# Side-chain edits in a minibinder against a Legionella lysozyme inhibitor domain

The site on this C-type lysozyme inhibitor domain-containing protein from Legionella posed a mixed chemical problem. Its strands exposed aromatic and aliphatic side chains among polar groups, with charged loops alongside. A binder had to cover the nonpolar surface while compensating any polar group that it separated from water.

Target sequence: MKTLSLLLLCPSLVFASDKTLTCSMQGLTENITFTVADKPNSMPLVDFPYEVEPTIFSMRQGNLLLVAVDSEDKSRSRLFISAQWNKQTDSYHGQFFADFGGNQLQFENGRIECK

Starting 92-residue minibinder: GVTLAKGEAALILVPLDEDGNKYVVIAVNVNDDGDVMIEAFFDNRDSDKSKLYILEVTDVVVKDDKLTFDVDVNVEEEGVDLTITQTVTLKN

Here is the predicted structure of the unmutated complex.
């Protein structure tokens, strides 16, 4: 007599996890991302071509403000994002200013969408 | 000029020198309720102090579909003292 073994697969526990937003920038082919921890008042991790330290971060009331400086030269601002939540696109829309340069400054600016 | 509707945001960049080492960045947001938020920053990449300065925004006026404000660039440590006036067109 064969017993029917019912394998109870535990559903994977869905933990609250970090949320990563991907930002497309006008005129640039590469995206940047930032990852927001599921902790209040934490600074995001920013994936930028240079190592950066976020110094200002807010996502309150639909306003996204992110400012990050170069990790090796903290007087050198690398990224500014100012965006507002757009209900029609379910994304942040706004503008960026960024320095992609090495020894010389290389400023880029334009529209940004983060989602 | 800069034009904003509800639910929009802009960055206004004002270089203060030829090389772009000193500059002001102004973040202007208009939420869905029409509330305006303005934040402004001074940066000097030549500075040995390695910091970004938060600036005072004053004289904020909304009149005739225009938002006008002053940014007081008073950073004694950097030897900078000037006022920047900005006008943003608000649209429906």
């Amino acid at each position: 007599m064969k017993t029917l073994s019912l394998l109870l697969l535990c559903p994977s526990l869905v933990f609250a996890s970090d949320k990563t937003l991907t930002c497309s920038m006008q005129g640039l082919t590469e995206n940047i991302t930032f990852t927001v921890a599921d902790k209040p008042n934490s600074m995001p991790l920013v994936d930028f071509p240079y190592e950066v330290e976020p110094t200002i971060f807010s996502m309150r009331q639909g306003n996204l403000l992110l400012v990050a400086v170069d990790s090796e030269d903290k007087s050198r601002s690398r990224l500014f994002i100012s965006a507002q939540w757009n209900k029609q696109t379910d994304s942040y829309h706004g503008q960026f200013f960024a320095d992609f340069g090495g020894n010389q400054l290389q400023f880029e600016n334009g529209r940004i969408e983060c989602k | 000029g800069v034009t904003l509707a509800k639910g929009e945001a802009a960055l206004i960049l004002v270089p203060l020198d030829e090389d772009g080492n000193k500059y002001v960045v102004i973040a202007v947001n208009v939420n869905d309720d029409g509330d305006v938020m303005i934040e402004a920053f001074f940066d000097n990449r030549d500075s040995d102090k390695s910091k970004l300065y938060i600036l005072e925004v004053t004289d904020v006026v909304v009149k005739d579909d225009k938002l006008t404000f002053d940014v007081d660039v008073n950073v004694e440590e950097e030897g900078v003292d000037l006022t920047i006036t900005q006008t943003v067109t608000l649209k429906n």

All structures and binding outcomes described here came from computation, and none was measured. Each candidate was made from the parent sequence, meaning the best design up to that point, and compared with it.

## G7S and A9L

Predicted binding strength for G7S with A9L was far lower than for the parent sequence. In the binder's first strand, Gly7 had grazed target Gln84 and Trp85, and Ala9 had rested against target Ala83. The candidate could not be placed reliably. Leucine may have crowded a tight space, although the two edits were not separated.

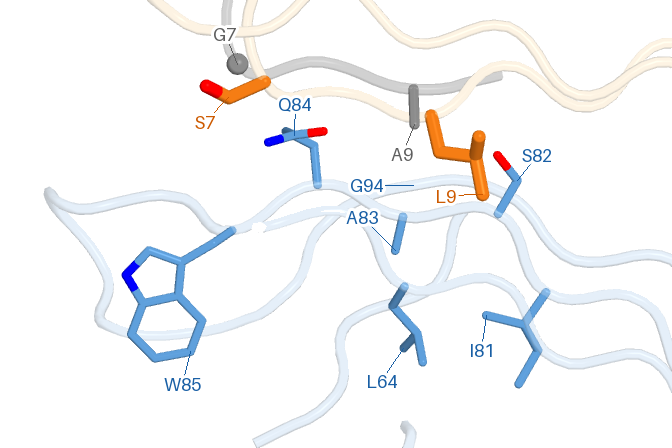
G7S and A9L laid onto the parent's pose, with old side chains in gray, new ones in orange and target residues, including Ala83, Gln84 and Trp85, in blue. Each close-up shows one of several predicted models, with close polar atoms joined by dashes; the discussion ignores those that don't recur across predictions.

## L11M

Binding was computed for L11M, and the edit weakened it. Binder Leu11, in the first strand, had contacted target Phe80, Ile81, Ser82, Gln95 and Phe96. Methionine kept the backbone hydrogen bond to target Gln95 and exchanged Phe96 for Phe97. Such similar contacts explained little, though branched leucine may have fitted better than the more flexible methionine.

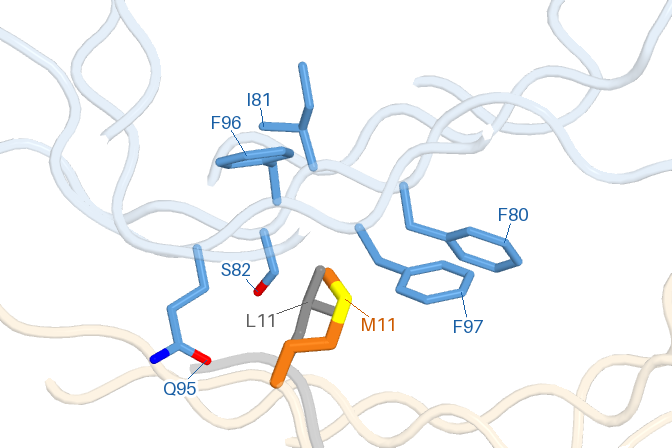
L11M among target Phe80, Gln95, Phe96 and Phe97.

## E8K and D32E

According to the prediction, E8K with D32E made the binder far worse at holding the target. Binder Glu8 had lightly touched target Gln84, and binder Asp32 had formed a salt bridge from a loop to target Lys87. No dependable complex emerged. Reversing a charge near that lysine may have been unfavorable, but E8K was not tested alone.

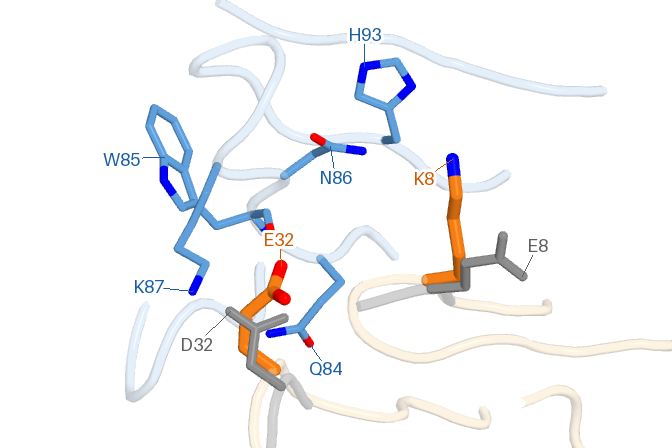
E8K and D32E on the parent's pose, with target Gln84 and Lys87.

## D32E and T85H

D32E with T85H was predicted to be about indistinguishable from the parent sequence and was not retained. Binder Glu32 kept the salt bridge to target Lys87 and also lay against it, while binder position 85 made no steady contact. Binder Asn29 shifted a hydrogen bond from target Ser82 to Gln84. This tolerance pointed to E8K as the likelier cause of the preceding loss.

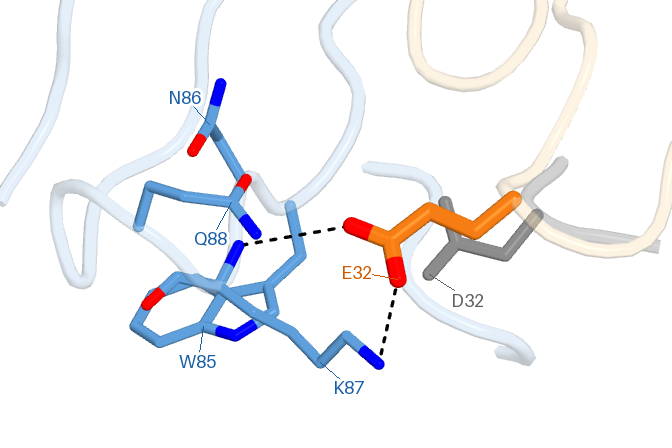
D32E beside target Trp85, Asn86, Lys87 and Gln88.

## L11Q

With L11Q, modelled affinity fell sharply. The packing of binder Leu11 against target Phe80 and Phe96 gave way to an uncertain arrangement. An amide is costly to bury without hydrogen-bond partners, which probably made glutamine a poor match for this aromatic patch.

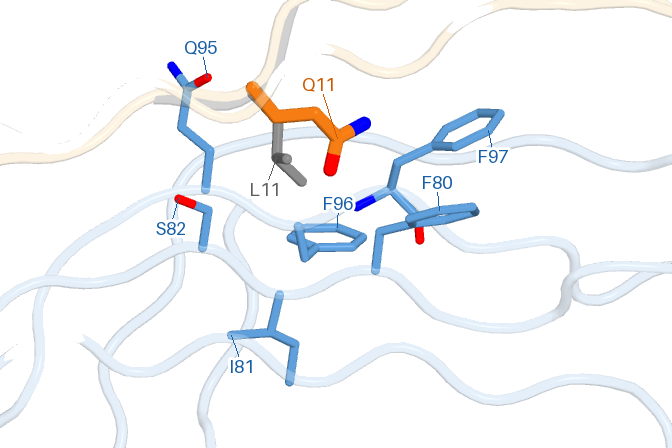
L11Q on the parent's pose, with target Phe80, Gln95 and Phe96.

## G20D and R45A

Predicted binding strength for G20D with R45A was about level with the parent sequence, which was kept. Binder loop position 20 made no steady contact. In another binder loop, Ala45 still touched target Leu105 and Phe107 but lacked the backbone hydrogen bond to target Ser75, and binder Asn29 lost its hydrogen bond to target Asn63. The long, charged arginine side chain appeared dispensable here.

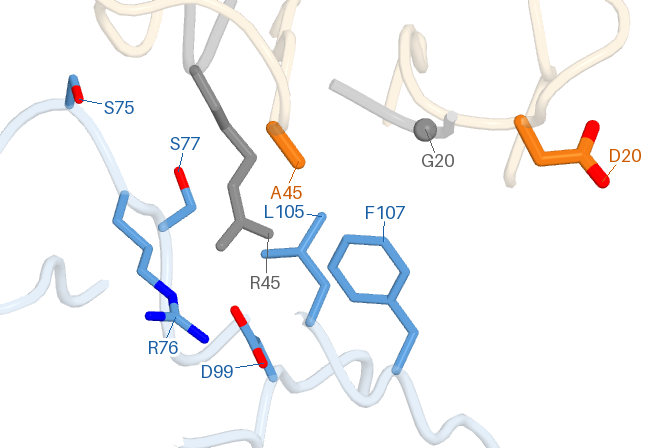
R45A and G20D, with target Ser75, Leu105 and Phe107.

## N29M

Binding was computed for N29M, which hurt it severely. Binder Asn29, in the second strand, had hydrogen-bonded to target Asn63 and Ser82, whereas the candidate found no reliable position. Methionine is longer and lacks the amide's donor and acceptor, so it probably left these polar groups unsatisfied.

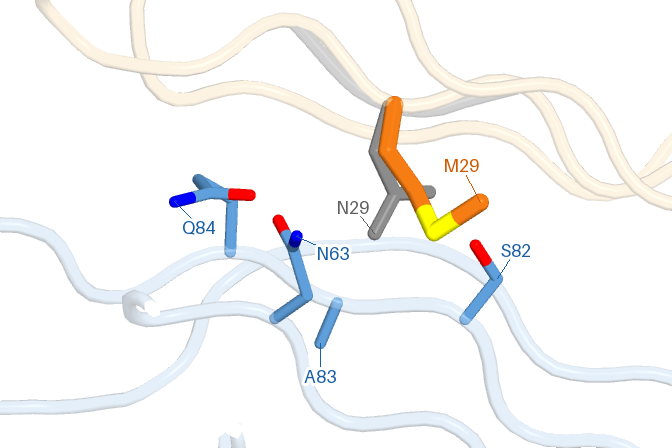
N29M on the parent's pose, with target Asn63, Ser82 and Gln84.

## N29Y and E39Y

In the prediction, N29Y with E39Y left the binder much less able to hold the target. The edits replaced the binder's hydrogen-bonding Asn29 and its third-strand Glu39, which had lain against target Leu65. No convincing complex formed. Loss of the amide or crowding by either ring could have been responsible.

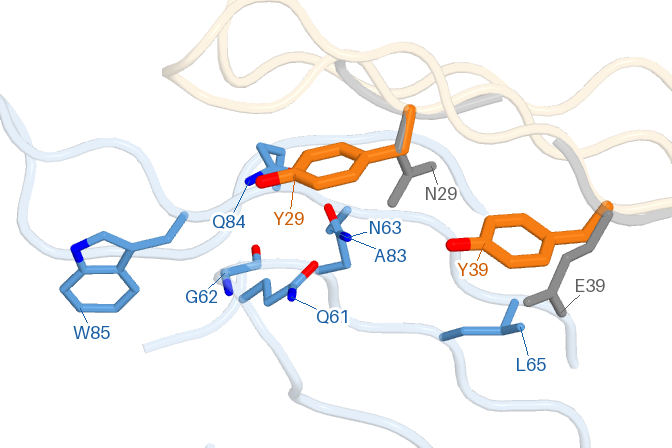
N29Y and E39Y on the parent's pose, with target Asn63, Leu65 and Gln84.

## R45E and S50D

R45E with S50D was expected to bind far more loosely than the parent sequence. Binder Arg45 had contacted target Ser75, Leu105 and Phe107, and binder loop residue Ser50 had touched target Lys74 and Ser75. The candidate's placement was uncertain. Either new carboxylate might have been costly to bury, and Glu45 might also have repelled target Asp99.

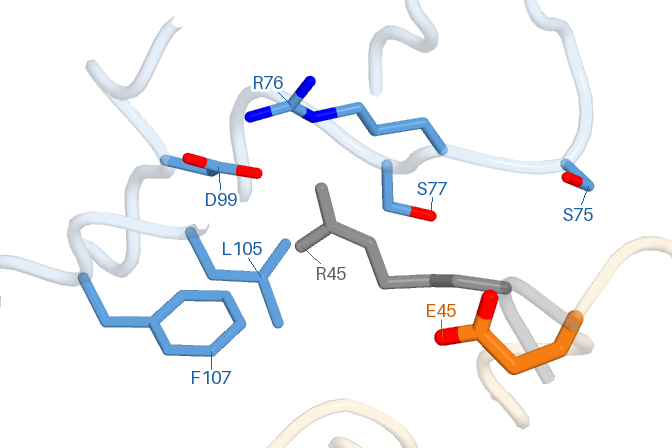
R45E on the parent's pose, with target Ser75, Asp99, Leu105 and Phe107.

## Y23I

With Y23I, modelled affinity improved, and the candidate became the parent sequence. Binder Tyr23, in the second strand, had touched target Phe80 and Phe97, whereas isoleucine kept only Phe97. Elsewhere, binder Phe41 gained contact with target Phe80, binder Leu13 reached target Asn109, and binder Asn29 moved a hydrogen bond from target Ser82 to Gln84. The smaller, β-branched residue suits a strand and may have let its neighbors settle closer.

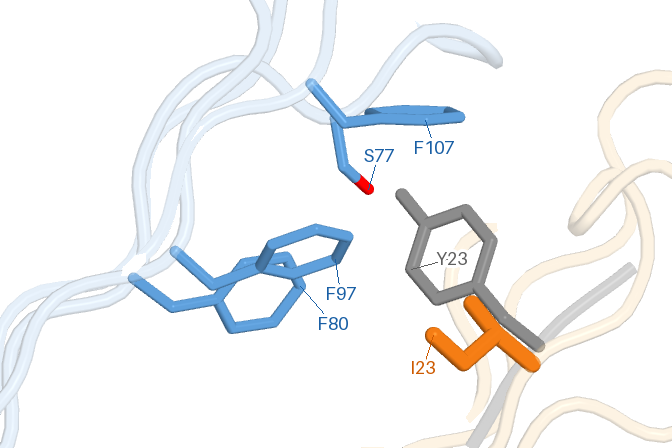
Y23I with target Phe80, Phe97 and Phe107.

## A9Y

Predicted binding strength for A9Y was far below that of the new parent sequence. The methyl group of binder Ala9 had sat against target Ala83, and with tyrosine no trustworthy complex was obtained. Together with the earlier candidate containing leucine, this suggested little room at the position.

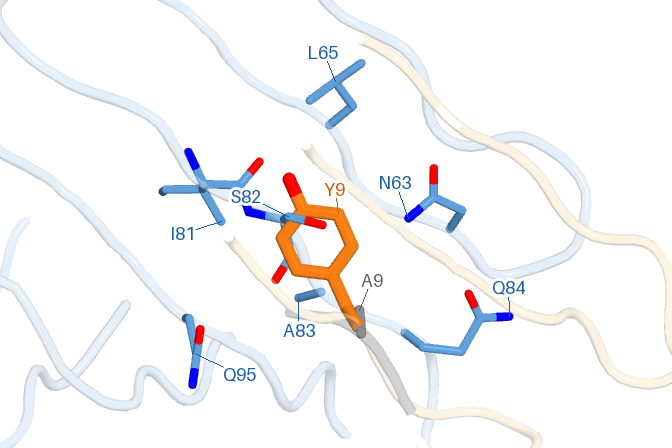
A9Y on the parent's pose, with target Ser82, Ala83 and Gln84.

## L11Y

Binding was computed for L11Y, which greatly weakened it. Binder Leu11 had nestled among target Phe80, Ser82, Gln95, Phe96 and Phe97, but the candidate had no well-defined placement. Tyrosine was probably too bulky or too polar. Methionine, glutamine and tyrosine had all fallen short, implying that both shape and hydrophobicity mattered.

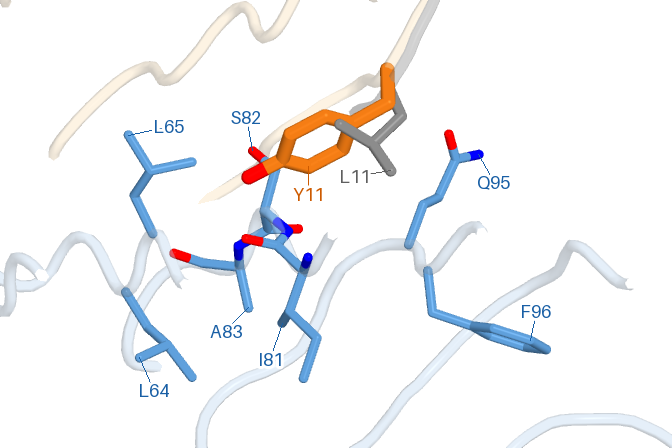
L11Y on the parent's pose, with target Ser82, Gln95 and Phe96.

## S50D

According to the prediction, S50D alone made the binder far worse at holding the target. Binder Ser50 had touched target Ser75 in this parent, and the candidate could not be positioned with confidence. Despite the nearby target Lys74, aspartate may have been too hard to strip of water or may have distorted the loop. S50D could therefore have sufficed for the loss seen when it accompanied R45E.

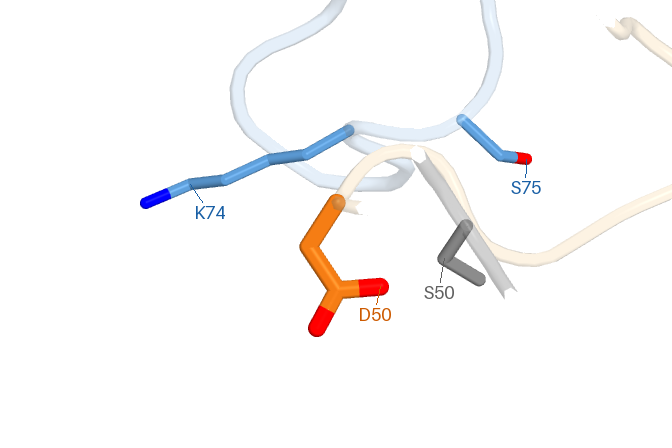
S50D on the parent's pose, with target Lys74 and Ser75.

## A27G and R45H

A27G with R45H was predicted to bind much more loosely than the parent sequence. Binder Ala27 had skimmed target Leu65 and Ser82. In this parent, binder Arg45 had formed a salt bridge with target Asp99, hydrogen-bonded to the target Ser77 backbone and touched target Leu105 and Phe107. No reliable complex remained. Because alanine had earlier been tolerated at position 45, losing arginine seemed an incomplete explanation; histidine may have fitted poorly, or glycine may have loosened the second strand.

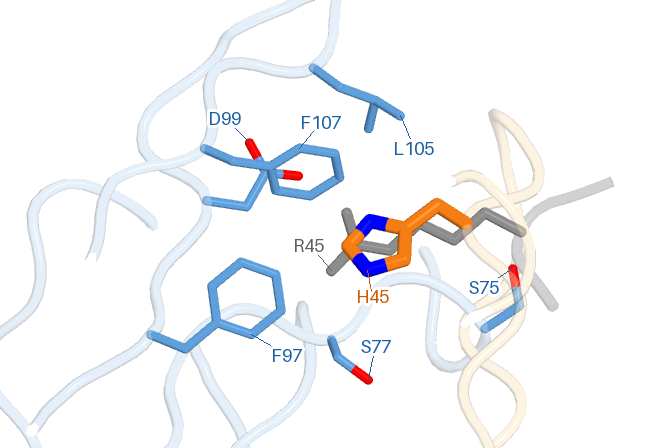
R45H on the parent's pose, with target Ser77, Asp99, Leu105 and Phe107.

## E39D and T58E

With E39D and T58E, computed affinity rose, and both edits were carried forward. Binder Asp39 stayed against target Leu65, and binder loop position 58 made no steady contact before or after. Binder Phe41 gained contact with target Leu65, and binder Asp43 gained a hydrogen bond to the target Ser77 backbone. The shorter acid may have let the third strand approach more closely, but neither edit was isolated.

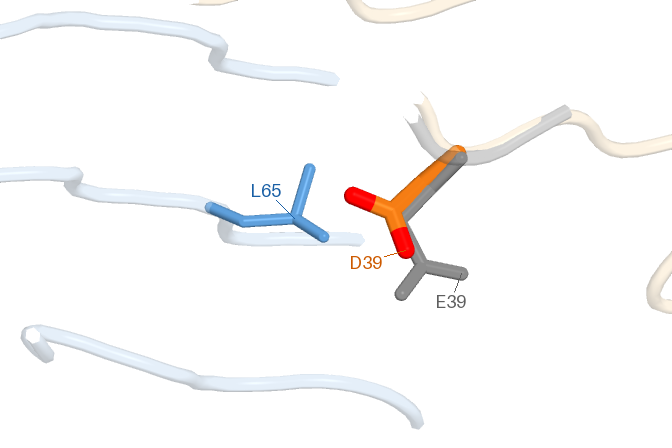
E39D beside target Leu65.

## D32P and I38V

Predicted binding strength for D32P with I38V was higher than for the parent sequence, and both edits were kept. Binder Pro32 gave up the salt bridge to target Lys87 and only brushed target Gln84. Binder position 38, in the third strand, had no steady target contact with either side chain. The contacts did not explain the gain, though a stiffer loop or altered internal packing might have contributed.

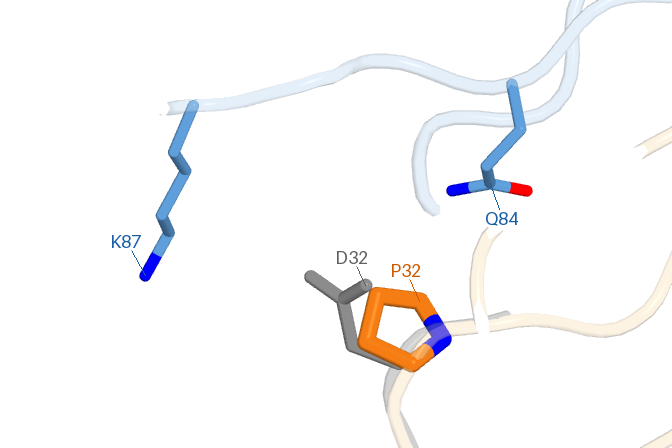
D32P with target Gln84 and Lys87.

## Y23I, D32P, I38V, E39D and T58E together

The best design overall carried these five edits. It had a confidently modelled interface and was predicted to bind far better than the starting design.

Final sequence: GVTLAKGEAALILVPLDEDGNKIVVIAVNVNPDGDVMVDAFFDNRDSDKSKLYILEVEDVVVKDDKLTFDVDVNVEEEGVDLTITQTVTLKN

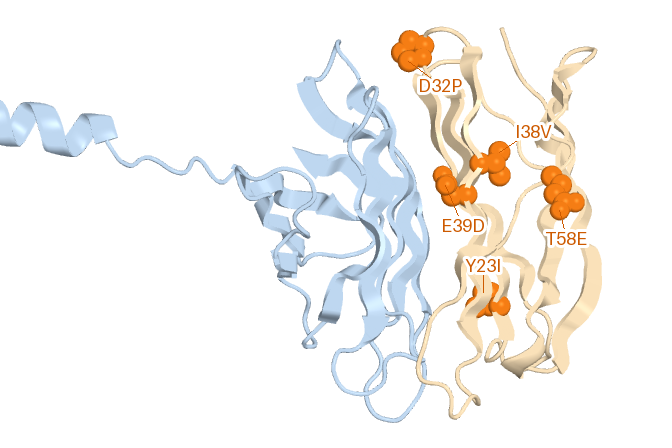
The whole final complex, with the target in pale blue, the binder in pale orange and side chains that differ from the start as orange spheres.

The predictions favored a binder that covered target Phe80, Phe96 and Phe97 with aliphatic side chains, namely Leu11, Leu13, Ile23 and Val25. Binder Phe41, Leu52 and Ile54 extended this nonpolar face across target Ile56, Leu65, Val67 and Val69. Hydrogen bonds accompanied the packing: backbone bonds joined binder Ala10 and Leu11 to target Ser82 and Gln95, binder Asn29 engaged target Asn63 and Gln84, and binder Asp43 and Arg45 held target Ser77.

On the binder, the predictions favored a small residue at position 9, leucine at 11, isoleucine over tyrosine at 23, a short amide at 29 and serine over aspartate at 50. They disfavored bulk at 9, polar or aromatic replacements at 11 and large substitutes at 29, with less certain warnings from paired edits against Lys8, Gly27 and His45. The salt bridge to target Lys87 was dispensable, suggesting that close fit and satisfied hydrogen bonds mattered more than this charge pair.